The starting design is a 116-residue nanobody that sits against a patch of mostly β-strand surface on elongation factor Tu from Burkholderiales, with CDR2 doing much of the work.

Target sequence: MNRSADAEVLLHLVATEMGGKNRPVKSGYRPVYAIREDYWTSTNHDFLDVVEFAPGQIGRAHVWFLSPEVYPKSLWVGREMSVAEGNRVVGKAVVVKVLNPLLVAEKN

Starting nanobody: EVQLQASGGGLVQAGGSLRLSCAASRSLSDFQIMGWYRQAPGKQRELVASIYRSGFTLYPDSVKGRFAISRDNAENTVYLQMNSLKPEDTAVYYCNTVDTDGQQFWGQGTQVTVSS

Predicted starting complex, target first:
Amino acid sequence: MNRSADAEVLLHLVATEMGGKNRPVKSGYRPVYAIREDYWTSTNHDFLDVVEFAPGQIGRAHVWFLSPEVYPKSLWVGREMSVAEGNRVVGKAVVVKVLNPLLVAEKN
Amino acid sequence: EVQLQASGGGLVQAGGSLRLSCAASRSLSDFQIMGWYRQAPGKQRELVASIYRSGFTLYPDSVKGRFAISRDNAENTVYLQMNSLKPEDTAVYYCNTVDTDGQQFWGQGTQVTVSS
């Protein structure tokens, strides 16, 4: 099933994914985001500017969160979320646009 | 519309230190991400350090523990303190800022050369 993206983010990757070195990733990349202090959720990415997203790059992506209904009203423009592969933080994402109304924070 | 002026490069012996400065033409509060990149001849530009509006910092493993990014909001300046320098740190260093819309701005580079 093909649903609309939840958010557009500015993604910044620094560290390598599991099993590899500083290798690029493609759309379909599924790291976890710290959507709450103690809650990491799976995500999926469609990269807007590049076919391959290399470590050290900053670029835009559309993001789908696994279970938006579990963390409603969690996103606002400028929100920073850590990005991890397993237990290792590999980068940061900053919300540029909230596309799923369920996720829009009230103070925006 | 955004001007970034990097300075502080030079020649230093291995094990030495340098501090780079990047003066911005606008308030640093206008930027979501501020950072330093470097590029050695024949290599791709790579991230060296980032500082986010929140104060969160991010470093690749190659410089973690040796380099420190900081900022002075009153002076609209971002700094990179580089300690325990190695010949492999030799590169042109560029400062970079990213605004809340995702637009990037780049400064001119400053050369850092680390001799053995």
């Amino acid at each position: 099933m093909n649903r609309s993206a939840d958010a557009e983010v500015l993604l910044h990757l620094v560290a390598t994914e599991m099993g590899g070195k500083n290798r690029p990733v493609k759309s379909g990349y599924r790291p976890v985001y710290a959507i709450r202090e103690d809650y990491w959720t799976s995500t999926n990415h469609d990269f807007l500017d590049v076919v391959e997203f290399a470590p050290g790059q900053i670029g835009r992506a559309h993001v789908w969160f696994l279970s938006p209904e579990v963390y409603p009203k969690s996103l606002w423009v400028g929100r920073e979320m850590s990005v991890a592969e397993g237990n290792r933080v590999v980068g940061k994402a900053v919300v540029v646009k909230v596309l799923n109304p369920l996720l829009v924070a009230e103070k925006n | 519309e955004v001007q970034l002026q990097a300075s502080g490069g030079g020649l230093v012996q291995a094990g030495g230190s340098l501090r780079l400065s990047c003066a911005a033409s606008r308030s640093l509060s206008d930027f979501q991400i501020m950072g330093w990149y470097r590029q050695a001849p024949g290599k791709q530009r790579e991230l060296v350090a980032s500082i986010y509006r929140s104060g969160f910092t991010l470093y690749p493993d190659s410089v973690k523990g040796r380099f420190a990014i900081s900022r002075d909001n009153a002076e609209n300046t971002v700094y990179l303190q580089m300690n325990s320098l190695k010949p492999e740190d030799t590169a042109v260093y560029y400062c970079n800022t990213v605004d809340t819309d995702g637009q990037q701005f780049w400064g001119q580079g400053t050369q850092v050369t680390v001799s053995s």

Numbering runs sequentially along each chain, with no antibody scheme. In CDR2, Tyr52 hydrogen bonds to target His12 and lies against target Glu80, Lys92 and Val94, while Ser54 hydrogen bonds to that same glutamate. Nearby, Phe56 rests on target Lys92 and Leu58 on target Val14. CDR1 places Gln32 on target Val94, CDR3 puts Val98 on target Leu10, and framework Leu47 meets target Gly56. All structures here are modeled, and every statement about binding is a prediction from those models, not a measurement. Each mutant is compared with the parent, meaning the best design so far.

Arg53His, Phe56Tyr and Leu58Asp, made together in CDR2, reduce predicted binding. In the parent, these positions graze target Glu80 and cover target Lys92 and Val14, but the mutant has no reliable bound pose. A carboxylate beside the nonpolar valine is a plausible problem, though the three swaps cannot be separated.

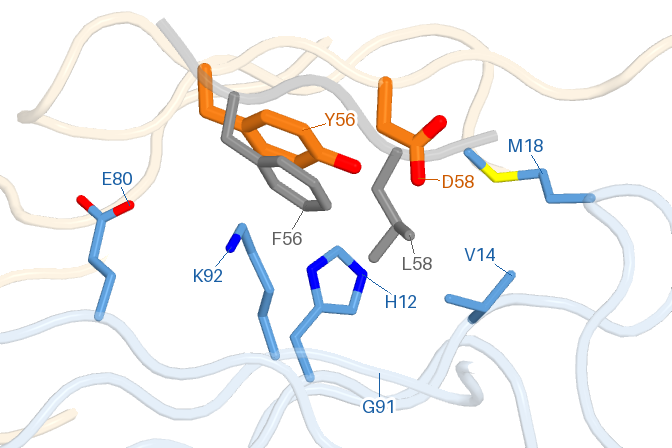
Leu58Asp and Phe56Tyr near target Val14, Met18 and Lys92, with old side chains in gray, new ones in orange and target residues in blue. These views use one predicted model apiece and draw its polar contacts as dashes; some don't hold up in repeat predictions, and the text doesn't count them.

With Ser50Arg in CDR2, the nanobody is predicted to bind more weakly. The serine only brushes target His12, and the arginine mutant cannot be placed with confidence. There may be too little room for a long, charged side chain.

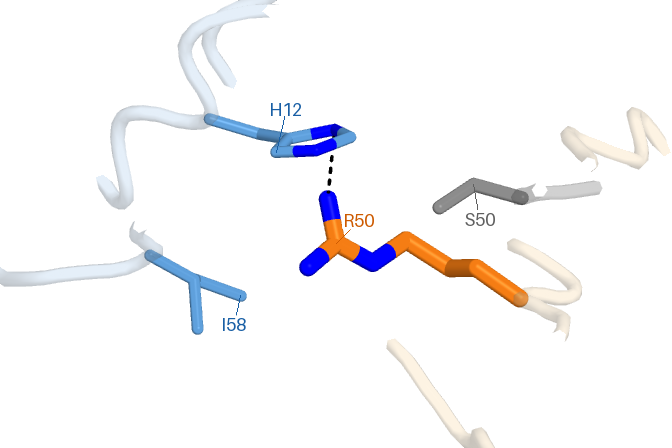
Ser50Arg beside target His12 and Ile58.

Gln104His, in CDR3, is expected to help. The glutamine hardly reaches target Ile58, whereas the histidine settles against it, perhaps because a flat ring offers a better packing surface than a flexible amide. This mutant becomes the parent.

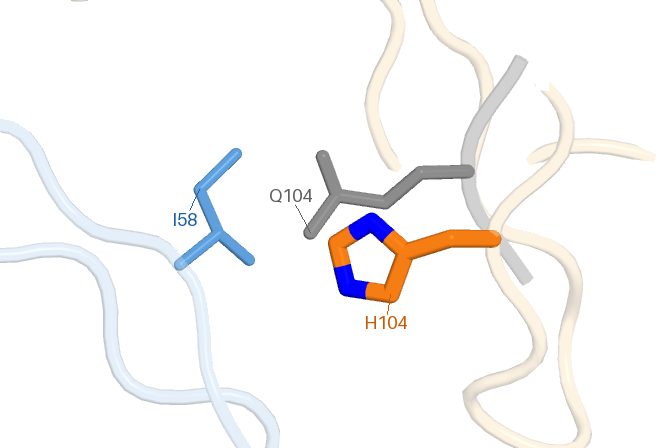
Gln104His next to target Ile58.

Tyr52Arg in CDR2 makes predicted binding much weaker. The tyrosine combines a hydrogen bond to target His12 with packing against target Glu80, Lys92 and Val94, and no convincing complex emerges without it. Arginine could in principle pair with the glutamate, but it probably fills the ring's space poorly and brings positive charge near the lysine.

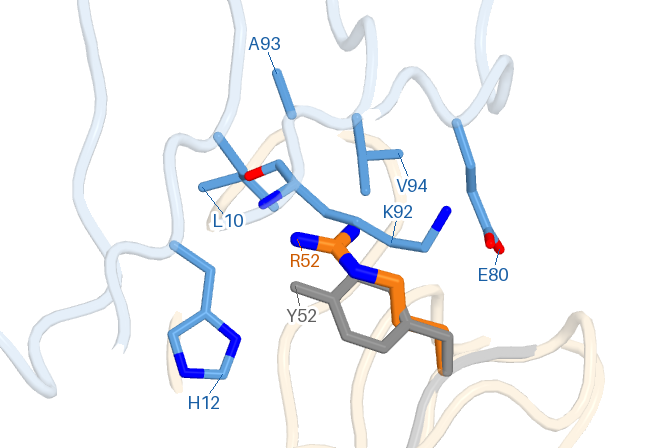
Tyr52Arg laid onto the parent's pose, among target His12, Glu80, Lys92 and Val94.

The CDR3 swap Val98Ile is expected to hurt badly. The valine sits on target Leu10, while the isoleucine mutant has no dependable pose. Both side chains are hydrophobic and β-branched, so the likely explanation is a space too snug for one more carbon.

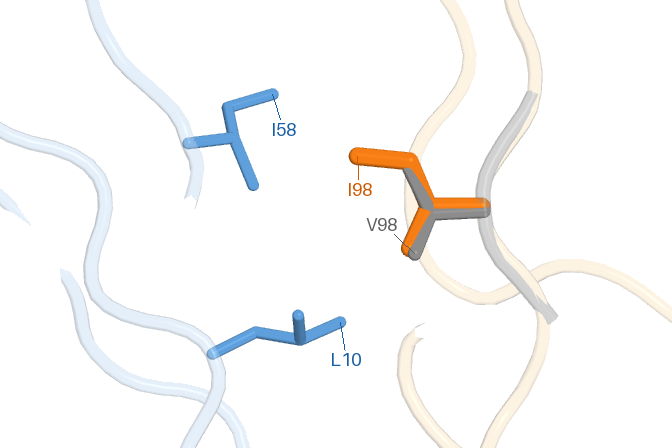
Val98Ile overlaid on the parent's pose, with target Leu10 and Ile58.

A mutant combining Gln32Tyr in CDR1 with Arg53Leu and Tyr59Glu in CDR2 is predicted to bind more tightly. Where the glutamine meets only target Val94, the tyrosine spreads across target Leu10, Gly78, Val94 and Val96, a nonpolar patch that should suit an aromatic ring. Binder positions 53 and 59 keep their marginal contacts with target Glu80 and Met18, respectively. The tyrosine is the most visible change, but this mutant does not isolate it, and all three swaps carry forward.

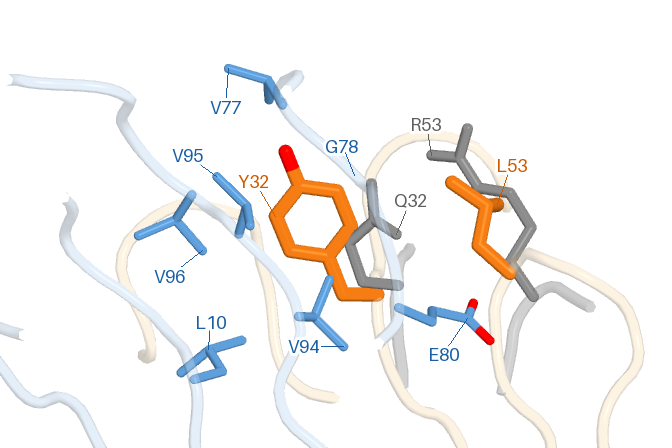
Gln32Tyr and Arg53Leu with target Leu10, Gly78, Glu80, Val94 and Val96.

Predicted binding drops with Tyr32Arg in CDR1. The arginine still reaches target Leu10 and Val94 but gives up target Gly78 and Val96. Elsewhere, binder Thr100 gains contact with target Val96, and the backbone of binder Asp101 hydrogen bonds to target Arg60. Those gains apparently do not offset replacing a broad ring with a narrow, charged chain.

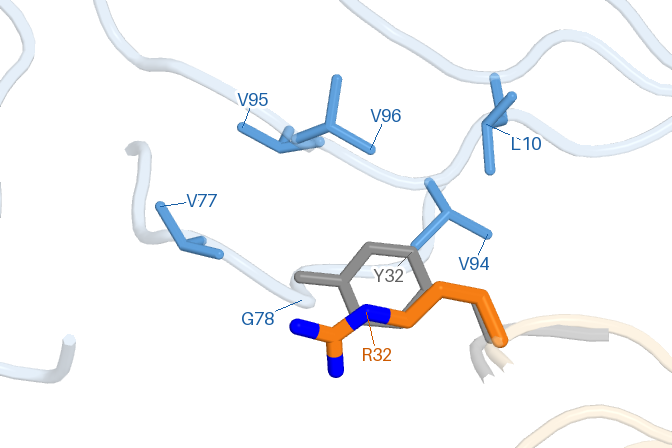
Tyr32Arg near target Leu10, Gly78, Val94 and Val96.

Combining Tyr32Arg with the CDR2 swaps Ser54Pro and Glu59His greatly reduces predicted binding. These replace the ring on the nonpolar patch, the serine bonded to target Glu80 and a residue that skims target Met18. The modeled pose is too uncertain to read new contacts from. Since the loss exceeds that of Tyr32Arg alone, at least one CDR2 swap probably contributes.

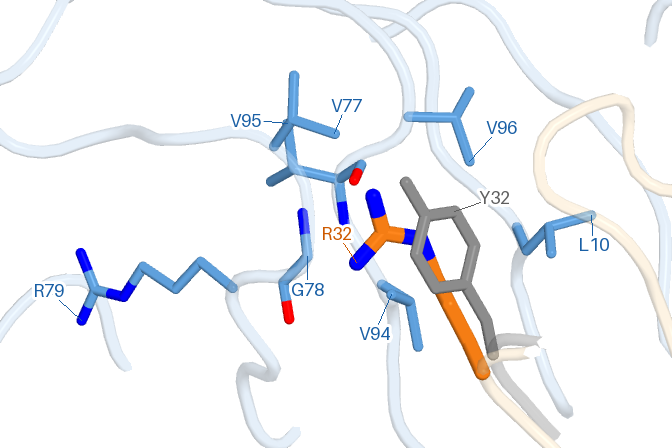
Tyr32Arg in the triple mutant, laid onto the parent's pose near target Leu10, Val94 and Val96.

Tyr32Leu gives weaker predicted binding. Like arginine, leucine keeps target Leu10 and Val94 but misses target Gly78 and Val96. Binder Val98 also loses contact with target Ile58, although a like-charge approach between binder Glu46 and target Glu17 disappears too. Hydrophobicity alone seems insufficient at position 32, where the ring's reach probably matters.

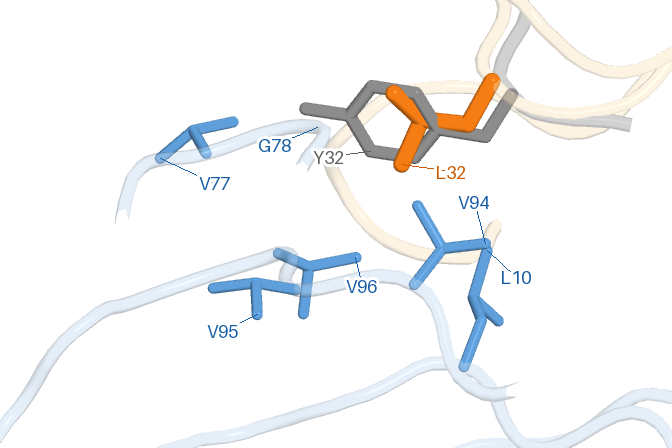
Tyr32Leu with target Leu10, Gly78, Val94 and Val96.

On its own, Ser54Pro in CDR2 is predicted to bind far more weakly. The serine hydrogen bonds to target Glu80 through both backbone and side chain. Proline has neither an amide hydrogen nor a hydroxyl, and it constrains the loop, which may explain why no trustworthy pose is found. This swap could by itself account for the large loss in the triple mutant containing it.

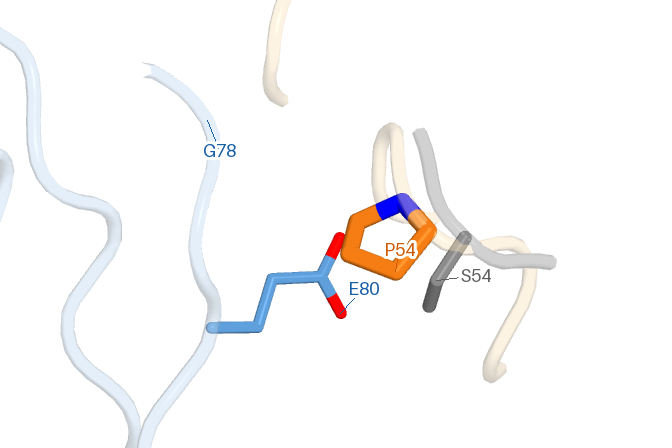
Ser54Pro superimposed on the parent's pose, beside target Gly78 and Glu80.

Thr100Ser, in CDR3, improves predicted binding substantially. The threonine makes only glancing contact with target Val96, while the serine nestles against it, and the backbone of neighboring binder Asp101 gains a hydrogen bond to target Arg60. Removing a methyl group may let the loop settle closer. This is the new parent.

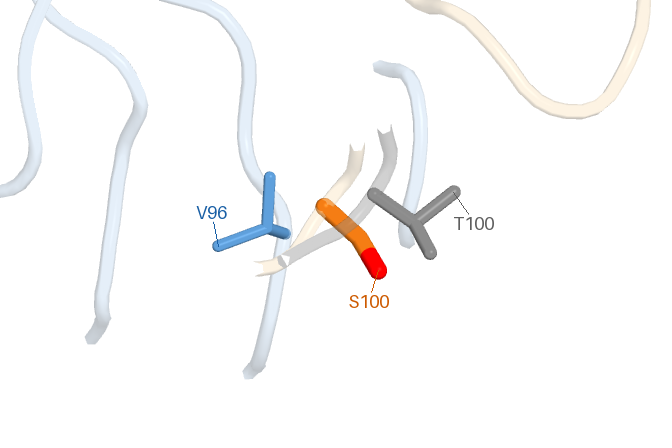
Thr100Ser beside target Val96.

Together, the CDR2 swaps Leu53Ile, Leu58Tyr and Glu59Thr are expected to hurt. In the current parent, the Leu53 backbone hydrogen bonds to target Glu80, whereas isoleucine merely skirts target Gly78, Glu80 and Val94. Binder position 58 shifts from target Met18 to target Val14, and position 59 loses its faint contact with the methionine. Either the lost bond or the rearranged packing could be responsible.

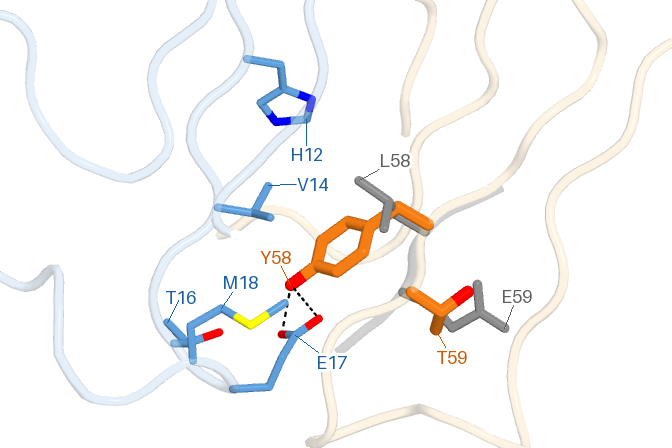
Leu58Tyr and Glu59Thr near target Val14, Glu17 and Met18.

Predicted binding is reduced by Ile33Val in CDR1. The isoleucine spans target Ile58 and Val94, but the shorter valine reaches only the first. The extra carbon seems necessary to bridge these two hydrophobic side chains.

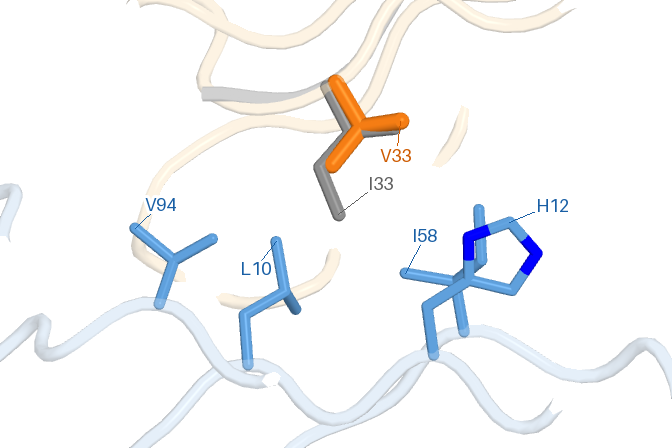
Ile33Val among target Leu10, His12, Ile58 and Val94.

At the same position, Ile33Leu makes predicted binding far weaker. The parent's contacts with target Ile58 and Val94 give way to an ill-defined complex. Leucine matches isoleucine in size but branches one carbon farther out. Given the milder loss with valine, β-branching may matter more here than volume.

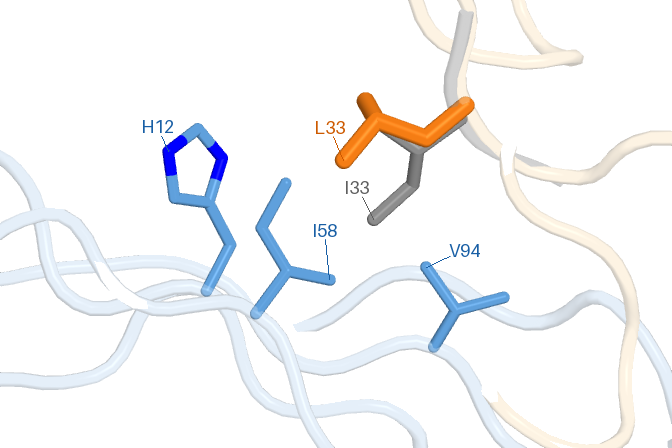
Ile33Leu laid onto the parent's pose, with target His12, Ile58 and Val94.

With Met34Pro in CDR1, the nanobody is predicted to bind more tightly. Neither residue makes lasting contact with the target, but neighboring binder Ile33 now also touches target His12. Proline may shape the backbone in a way that presents the isoleucine better, though the contacts do not establish this. The swap is kept.

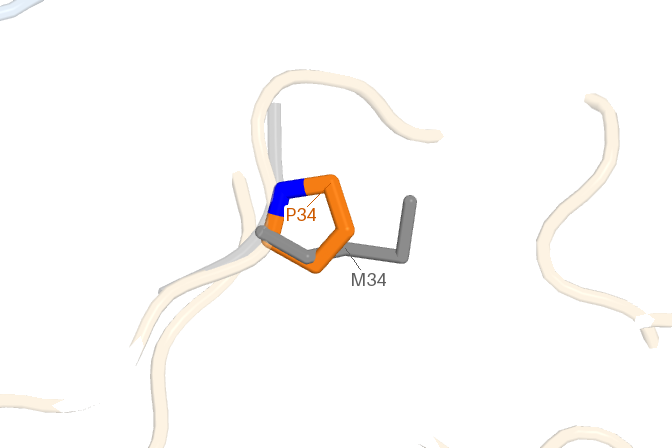
Met34Pro, with no target residue close enough to draw.

Ser50Asp and Leu53Val in CDR2, plus Gly102Ala in CDR3, sharply reduce predicted binding. Binder position 50 still grazes target His12, and position 53 keeps its backbone bond to target Glu80. The alanine presses on target Gly59 and Arg60, where the glycine only brushes target Leu10 and Arg60. Binder Asp101 trades its backbone bond to that arginine for a salt bridge, and binder His104 loses a hydrogen bond to the backbone of target Ile58. A displaced CDR3 or a poorly solvated Asp50 could explain the loss, but neither is tested alone.

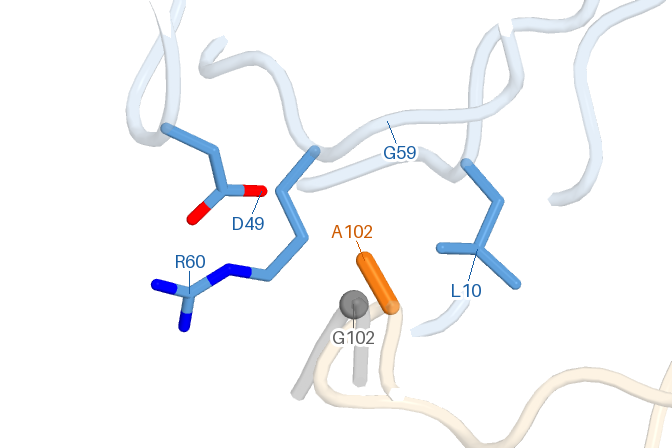
Gly102Ala near target Leu10, Asp49, Gly59 and Arg60.

The best design overall carries Gln32Tyr, Met34Pro, Arg53Leu, Tyr59Glu, Thr100Ser and Gln104His. Its interface is modeled with confidence, and it is predicted to bind much more tightly than the starting nanobody.

Final sequence: EVQLQASGGGLVQAGGSLRLSCAASRSLSDFYIPGWYRQAPGKQRELVASIYLSGFTLEPDSVKGRFAISRDNAENTVYLQMNSLKPEDTAVYYCNTVDSDGQHFWGQGTQVTVSS

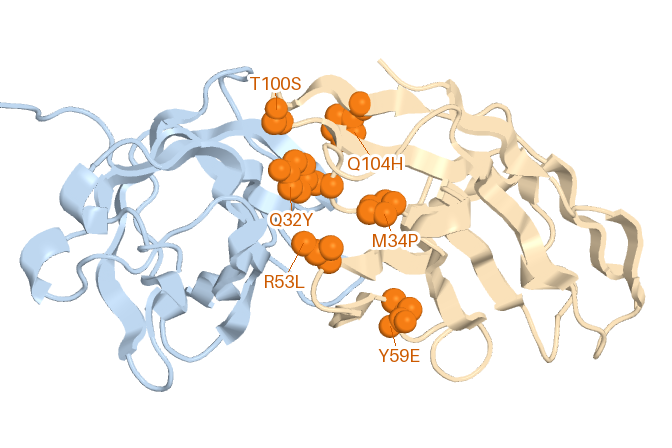
The whole final complex, with the target in pale blue, the binder in pale orange and side chains that differ from the start as orange spheres.

For this target, the predictions favor closely fitted cover over its nonpolar strand residues Leu10, Ile58, Val94 and Val96. On the binder, that means a broad aromatic ring at 32, isoleucine at 33, valine at 98 and a small serine at 100, with proline at 34 apparently helping indirectly. Toward the edge, binder Phe56 covers target Lys92, while binder Leu47, Leu58 and Pro60 gather around target Met18.

The favored polar anchors are binder Tyr52 to target His12, binder Ser54 and the Leu53 backbone to target Glu80, the binder Asp101 backbone to target Arg60, and binder His104 to the backbone of target Ile58. The predictions argue against arginine at binder positions 32, 50 or 52, leucine at 32 and proline at 54. They also warn against treating similar hydrophobic residues as interchangeable at 33 and 98, where removing, moving or adding a single carbon is enough to weaken predicted binding.